Engineer: How does a small protein grip a hydrophobic patch that is ringed by charged side chains? That is the problem for a 70-residue minibinder against this Pseudomonas transcription elongation factor.

The target sequence is: MNTNKEKLEIFQNIKEKLLSMLSAAQESVRFSQSEANFHIGAMQSRYDTFKEEAQYLATAQKIRSFKLEENIRDCEKLIERLSSNTLVFSAVEPGALVVIGDDNQPGVERCFLIVPACAGDKISIGGKQVLCVTPDAPVIKPFIGLVKGDYPDIIECDRPLDSSYIDSIY

The starting binder is: GYYEQVMELFRYLEKVGYTEKEIKDKWKERNHGGEFLDEEDFDLLSKSDQENYFFQFMDFAAEAVAEKNQ

In silico complex, binder last:
């Protein structure tokens, strides 16, 4: 099954969301830094506290901006790889569509698309209902790096998932 | 948890006059085609994504209430 076109739409939407968040974070940094730099000579106690708070907010938003830029680059790399039309995912990793089965519930499948950020969308891909999750989501974290047919390591599971296995990866 | 808070907002939208179908359809349109999650799917998300989902639904609900009052 080749679902790259449908994945591209999803990652492009995620990239757009991230770019909007980055723009808002950058505007917040400029505002906070301008406020910190502008307030000189006010009452010392109140001025010092306000300046420190503004500088803290500017720093926090700058760190957020760096994280957003990293997520955008990750999305851009995935978009580029998917656009090449030869990409095949063989392990559970960002960009992969993962179908998880359960030996205790034959015929029941749960389908996940692993996204770098902005999870929570449930959409149709290749005729399957797919939930977008980040790699740190509890449902997928024990499966990261595994391949078709694998069961997660019981020692690494927060929950008993020993009957759950990777049915397929796209 | 956060899903309970999402559902409180959902029920409030029903109280102000939206049907369940209208809420889900409007959410889907706002959310680039993504379906409104049931609790089972919501619980599969990371904690930070659950929190973000609640904040997005809160913004959505505010928009929907404002539209209804026009």
């Amino acid at each position: 099954m080749n679902t790259n076109k449908e994945k591209l739409e999803i990652f492009q939407n995620i990239k757009e969301k991230l770019l909007s968040m980055l723009s808002a974070a950058q505007e917040s940094v400029r505002f906070s830094q301008s406020e910190a730099n502008f307030h000189i000579g006010a009452m010392q106690s109140r001025y010092d506290t306000f300046k420190e708070e503004a500088q803290y907010l500017a720093t926090a938003q700058k760190i957020r901006s760096f994280k957003l830029e990293e997520n955008i680059r990750d999305c851009e790399k995935l978009i580029e790889r998917l656009s090449s039309n030869t990409l095949v995912f063989s392990a559970v990793e960002p960009g992969a569509l993962v179908v998880i089965g359960d030996d205790n519930q034959p015929g029941v499948e749960r389908c996940f698309l692993i996204v770098p950020a902005c999870a929570g969308d449930k959409i149709s891909i290749g005729g399957k209902q797919v939930l977008c999750v980040t790699p740190d989501a509890p449902v997928i974290k024990p499966f990261i790096g595994l391949v078709k047919g694998d069961y997660p390591d019981i020692i690494e599971c927060d929950r008993p998932l020993d009957s759950s296995y990777i049915d397929s990866i796209y | 948890g956060y899903y309970e808070q999402v559902m409180e907002l959902f029920r409030y939208l029903e109280k102000v006059g939206y049907t369940e179908k209208e809420i889900k359809d409007k959410w889907k349109e706002r959310n680039h085609g993504g379906e409104f999650l049931d609790e089972e799917d919501f619980d599969l998300l990371s904690k930070s994504d659950q929190e973000n989902y609640f904040f997005q639904f809160m913004d959505f609900a505010a928009e929907a209430v404002a539209e209804k009052n026009q």

Analyst: The structures and binding effects here, however plausible, are predictions rather than measurements. Binder L37, L44 and L45 gather around target L131, while binder E35 and D41 engage target K122. Each variant is built on, and compared with, the best design so far, the template.

Engineer: What does E35→L + D41→L + L44→F + L45→I do?

Analyst: Target K122 makes a backbone hydrogen bond with E35 and a salt bridge with D41. L44 rests on target F112, L131 and V139, and L45 on target G120 and L131. Predicted affinity falls sharply, and no reliable complex emerges. Losing a charge pair while reshaping the hydrophobic contacts may be too disruptive.

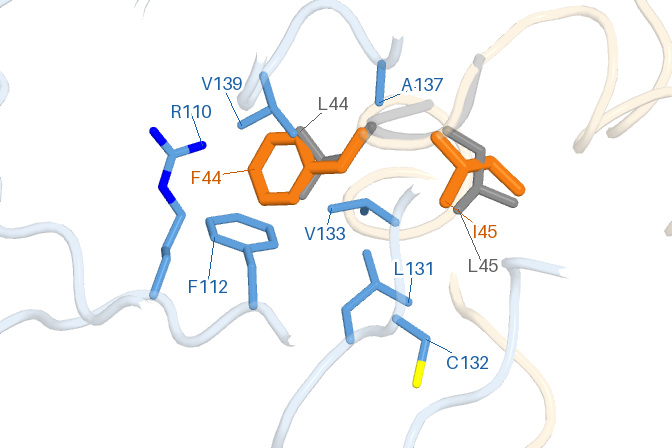
L44→F + L45→I on the earlier pose near target F112, L131 and V139, with old side chains gray, new ones orange and target residues blue. In every panel, a dashed line is a polar contact in that particular model; the discussion ignores those that don't recur across predictions.

Engineer: And L44→I alone?

Analyst: This leucine reaches from helix 3 to target F112, L131 and V139. The swap is predicted to diminish binding greatly, leaving the binder's placement uncertain. Isoleucine is the same size but branches nearer the backbone, so shape or helix preference probably matters beyond hydrophobicity.

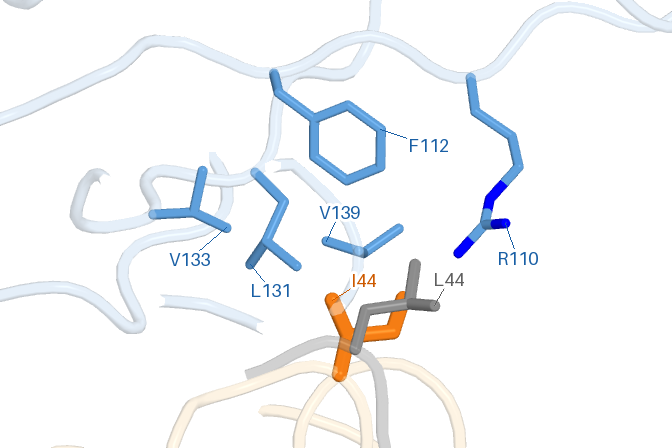
L44→I beside target F112, L131 and V139.

Engineer: What about G34→A?

Analyst: This loop glycine only grazes target K122 and I123. Predicted affinity rises, and the variant becomes the template. A34 now lies against target D121, though binder E35 stops packing against target K122. The methyl group plausibly adds contact while restraining a flexible loop.

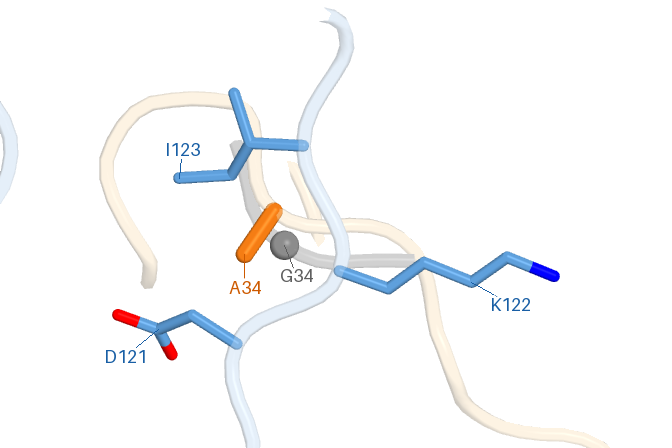
G34→A beside target D121, K122 and I123.

Engineer: How does E20→D + N52→D fare?

Analyst: E20 in helix 2 and N52 in helix 4 have no lasting contact with the target. The pair is predicted to diminish binding and is dropped. Neither aspartate gains a partner, so the contacts don't explain the loss.

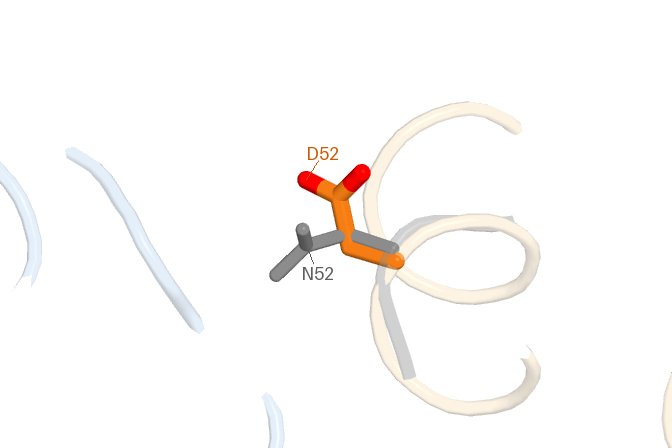
N52→D, with no target residue near enough to draw.

Engineer: What happens with L37→D + S46→V?

Analyst: Both sit in loops, L37 against target G120, K122 and L131, and S46 just brushing target T134 and D136 through P138. Predicted affinity falls steeply, with no dependable binding geometry. Putting a carboxylate against a nonpolar surface is a likely cost, though the valine may contribute.

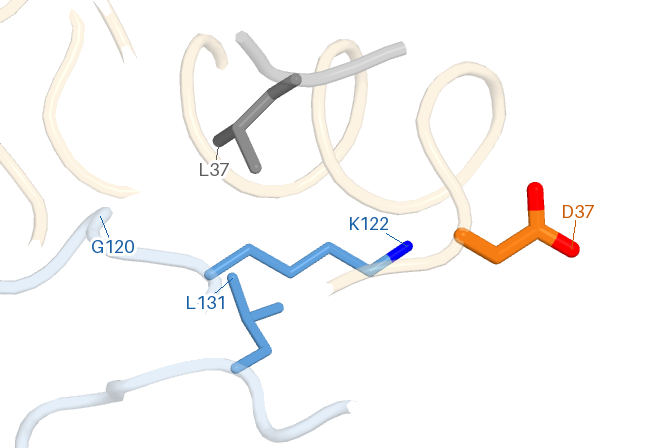
L37→D on the earlier pose near target G120, K122 and L131.

Engineer: And H32→S + D41→W + L44→W + D49→Y?

Analyst: H32 touches target N13, D41 pairs with target K122, and L44 covers the hydrophobic patch. D49 meets target A119 and hydrogen-bonds to target T134. Together the swaps are predicted to diminish binding severely, and the binder cannot be placed with confidence. Three bulky rings may crowd the interface while displacing polar contacts.

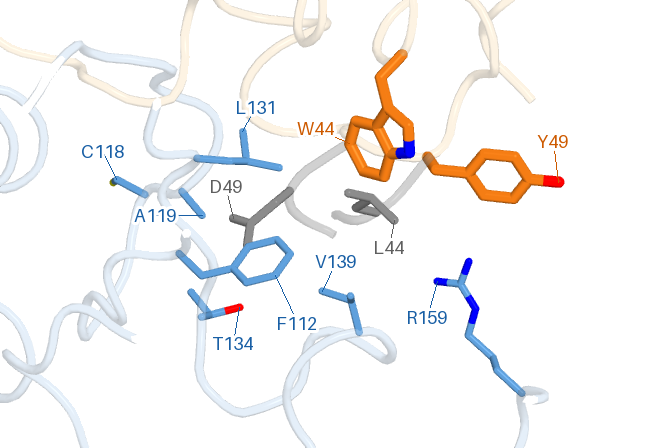
L44→W + D49→Y on the earlier pose near target F112, A119, L131 and T134.

Engineer: What of H32→K + L37→I + N52→D + Q56→S?

Analyst: H32 leans on target N13, and L37 on target G120, K122 and L131, while N52 and Q56 have no steady partner. Predicted affinity rises, so all four swaps enter the template. K32 adds a backbone hydrogen bond to target N13 and a salt bridge to target E16. Binder I37 and L45 lose touch with target L131, but binder D41 reaches it, and binder D38 pairs with target K122. The new charge pairs may explain the gain, though no swap is isolated.

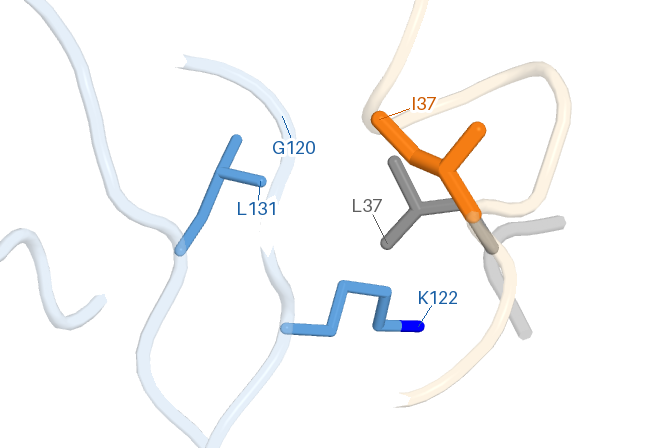
L37→I beside target G120, K122 and L131.

Engineer: How about I37→L + S46→T?

Analyst: I37 contacts target G120 and K122, and S46 skims target D136, A137 and P138. Predicted affinity is essentially unchanged, so the template stays. L37 regains target L131, T46 settles against target D136 and A137, and binder A34 reaches target I123. Binder D38 loses its salt bridge, which may offset the added packing.

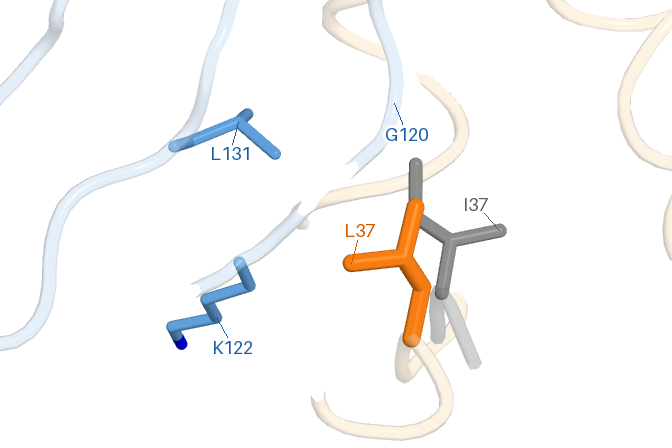
I37→L beside target G120, K122 and L131.

Engineer: What follows from E35→H + F36→I + I37→D + S46→W?

Analyst: E35 bonds to the backbone of target K122, a residue that F36 grazes and I37 contacts along with target G120. S46 skims the target loop around A137. Predicted affinity falls a long way, and no trustworthy arrangement remains. Aspartate at binder position 37 is again a suspect, but again it comes with other swaps.

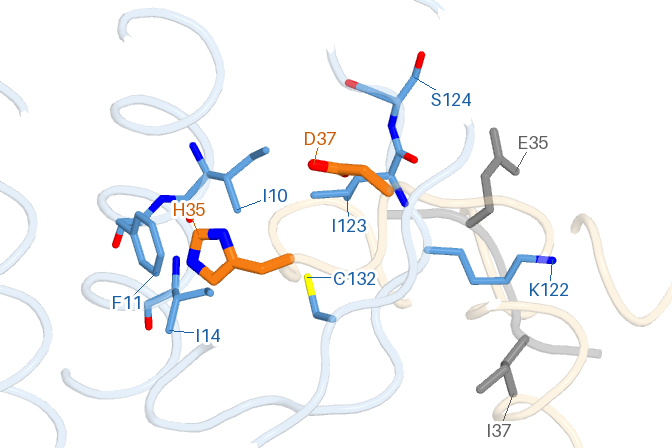
E35→H + I37→D on the earlier pose near target K122, I123 and S124.

Engineer: And E35→H + F36→L?

Analyst: The starting contacts are the same: E35's backbone bond and F36's faint touch, both with target K122. This variant is predicted to diminish binding. H35 keeps the bond and packs against that lysine, but L36 has no stable contact and binder I37 loses its hold on the lysine. The original side chains may help shape the loop.

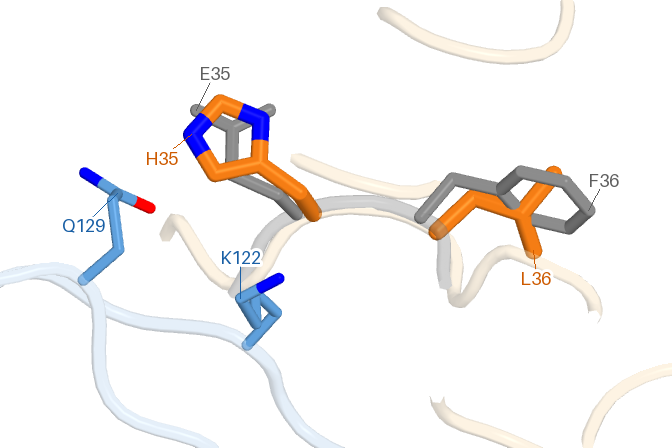
E35→H + F36→L beside target K122 and Q129.

Engineer: What does D43→N + S46→T give?

Analyst: D43 in helix 3 has no regular target partner, and S46 only brushes target D136, A137 and P138. The pair is predicted to boost binding and joins the template. T46 packs against target D136 and A137, while binder E40 loses a salt bridge to target R110. Threonine's extra methyl may help, but it brought no net gain alongside I37→L, so removing D43's charge could matter too.

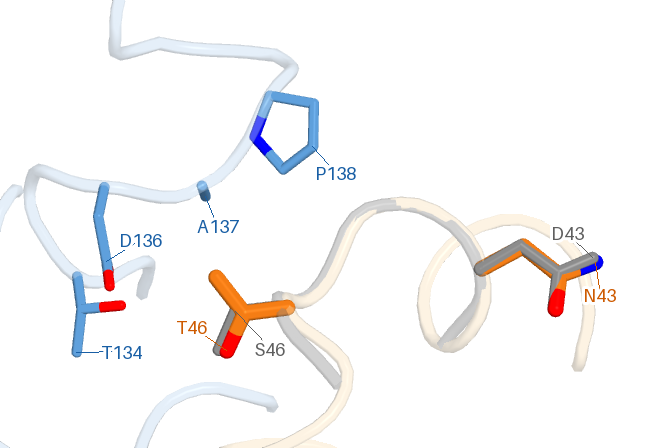
D43→N + S46→T near target T134, D136, A137 and P138, with the old binder laid onto the new pose.

Engineer: What about Y12→L + K32→G?

Analyst: Y12 in helix 1 makes no sustained target contact, whereas K32 lies along target N13 and K17 and pairs with target E16. Predicted affinity falls. L12 has no partner either, and G32 scarcely reaches target N13. Losing the lysine's packing and salt bridge is the likeliest cause.

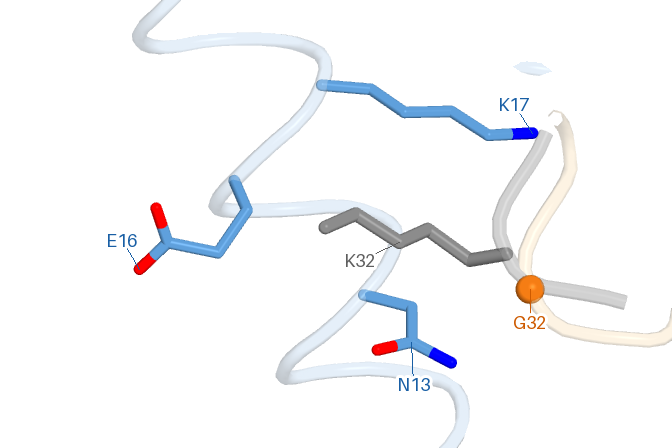
K32→G beside target N13, E16 and K17.

Engineer: And F55→Y?

Analyst: F55, in helix 4, has no persistent contact with the target. Predicted affinity holds about level, and the template keeps phenylalanine. Tyrosine finds no partner, so its hydroxyl probably has little to contribute.

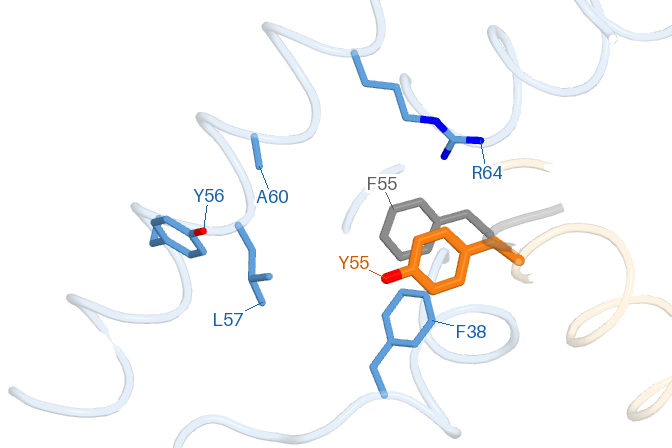
F55→Y with target F38, Y56, L57, A60 and R64.

Engineer: How does N31→Y + E35→W + F55→S + V65→D compare?

Analyst: N31 in helix 2 hydrogen-bonds to target K17, E35 holds the backbone of target K122, and F55 and V65 lack steady partners. The set is predicted to diminish binding greatly. Y31 trades its hydrogen bond for packing, and binder K32 loses touch with target K17. W35 keeps the backbone bond and spreads over target K122, I123, S124 and Q129. S55 grazes target R64, and D65 stays unengaged. The lost hydrogen bond or a destabilized helix 4 may outweigh the added contact.

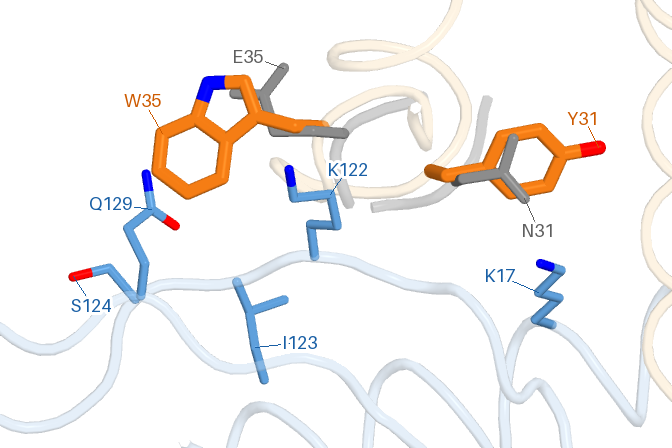
N31→Y + E35→W beside target K17, K122, I123, S124 and Q129.

Engineer: What happens with Y12→F + A34→M + E35→D + S56→D?

Analyst: A34 rests on target D121 and E35 bonds to target K122, while Y12 and S56 have no firm contacts. Predicted affinity falls heavily. Yet M34 adds target I10 and I123, D35 keeps its bond and gains packing, and F12 remains unengaged. D56 forms a salt bridge with target K17, which binder K32 no longer touches. These mostly added contacts don't explain so large a loss.

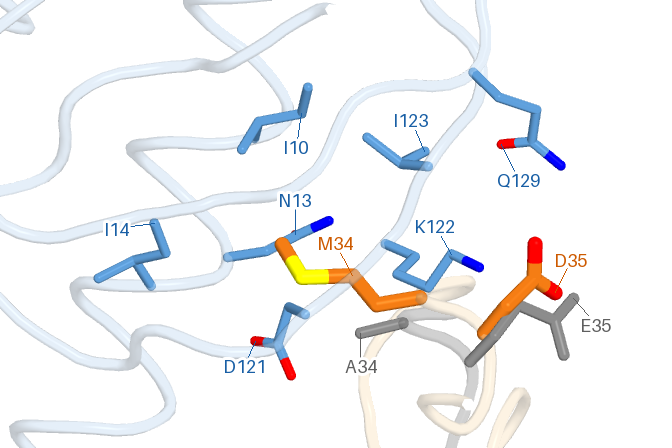
A34→M + E35→D beside target I10, D121, K122 and I123.

Engineer: And A34→K + T46→L + D49→Y + M58→V?

Analyst: A34 meets target D121, T46 meets target D136 and A137, and D49 touches target A119 and bonds to target T134. M58 has no stable target contact. The combination is predicted to diminish binding sharply, with no well-defined complex. Larger side chains at three contact points may not fit, though the blame cannot be apportioned.

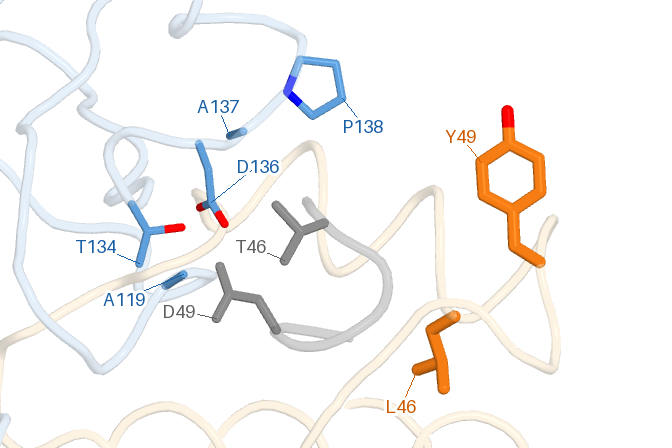
T46→L + D49→Y on the earlier pose near target A119, T134, D136 and A137.

Engineer: Which design is best overall?

Analyst: The template carrying H32→K + G34→A + L37→I + D43→N + S46→T + N52→D + Q56→S, whose predicted affinity is far above that of the start.

Its sequence is: GYYEQVMELFRYLEKVGYTEKEIKDKWKERNKGAEFIDEEDFNLLTKSDQEDYFFSFMDFAAEAVAEKNQ

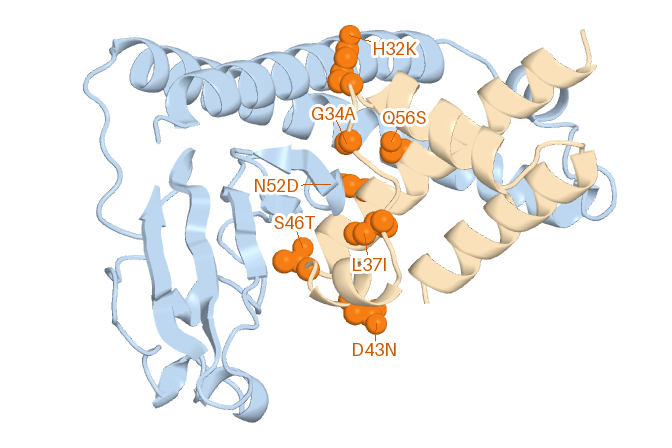
The whole final complex, with the target pale blue, the binder pale orange and side chains that differ from the start as orange spheres.

Engineer: So what does this target want from a binder?

Analyst: The predictions favor a closely fitted aliphatic center: leucine at binder position 44 against target F112, L131 and V139, and isoleucine or leucine at 37, with binder L45 and Y53 covering target G120. At the edges they favor compact side chains, alanine at 34 and possibly threonine at 46.

Around that center they favor complementary polar groups. Binder K32 pairs with target E16, binder D38 and D41 with target K122, and D41 also with target R110. Binder D52 pairs with target K67 in the final model, although it had no partner when introduced. Binder N31 and D49 hydrogen-bond to target K17 and T134 respectively, and binder E35 holds the backbone of target K122.

The clearest thing to avoid is replacing L44, even with isoleucine. Evidence from combined swaps also argues against aspartate at 37, glycine at 32, tyrosine at 49, long side chains at 34 and replacing E35. Extra contact alone is no assurance that predicted affinity rises.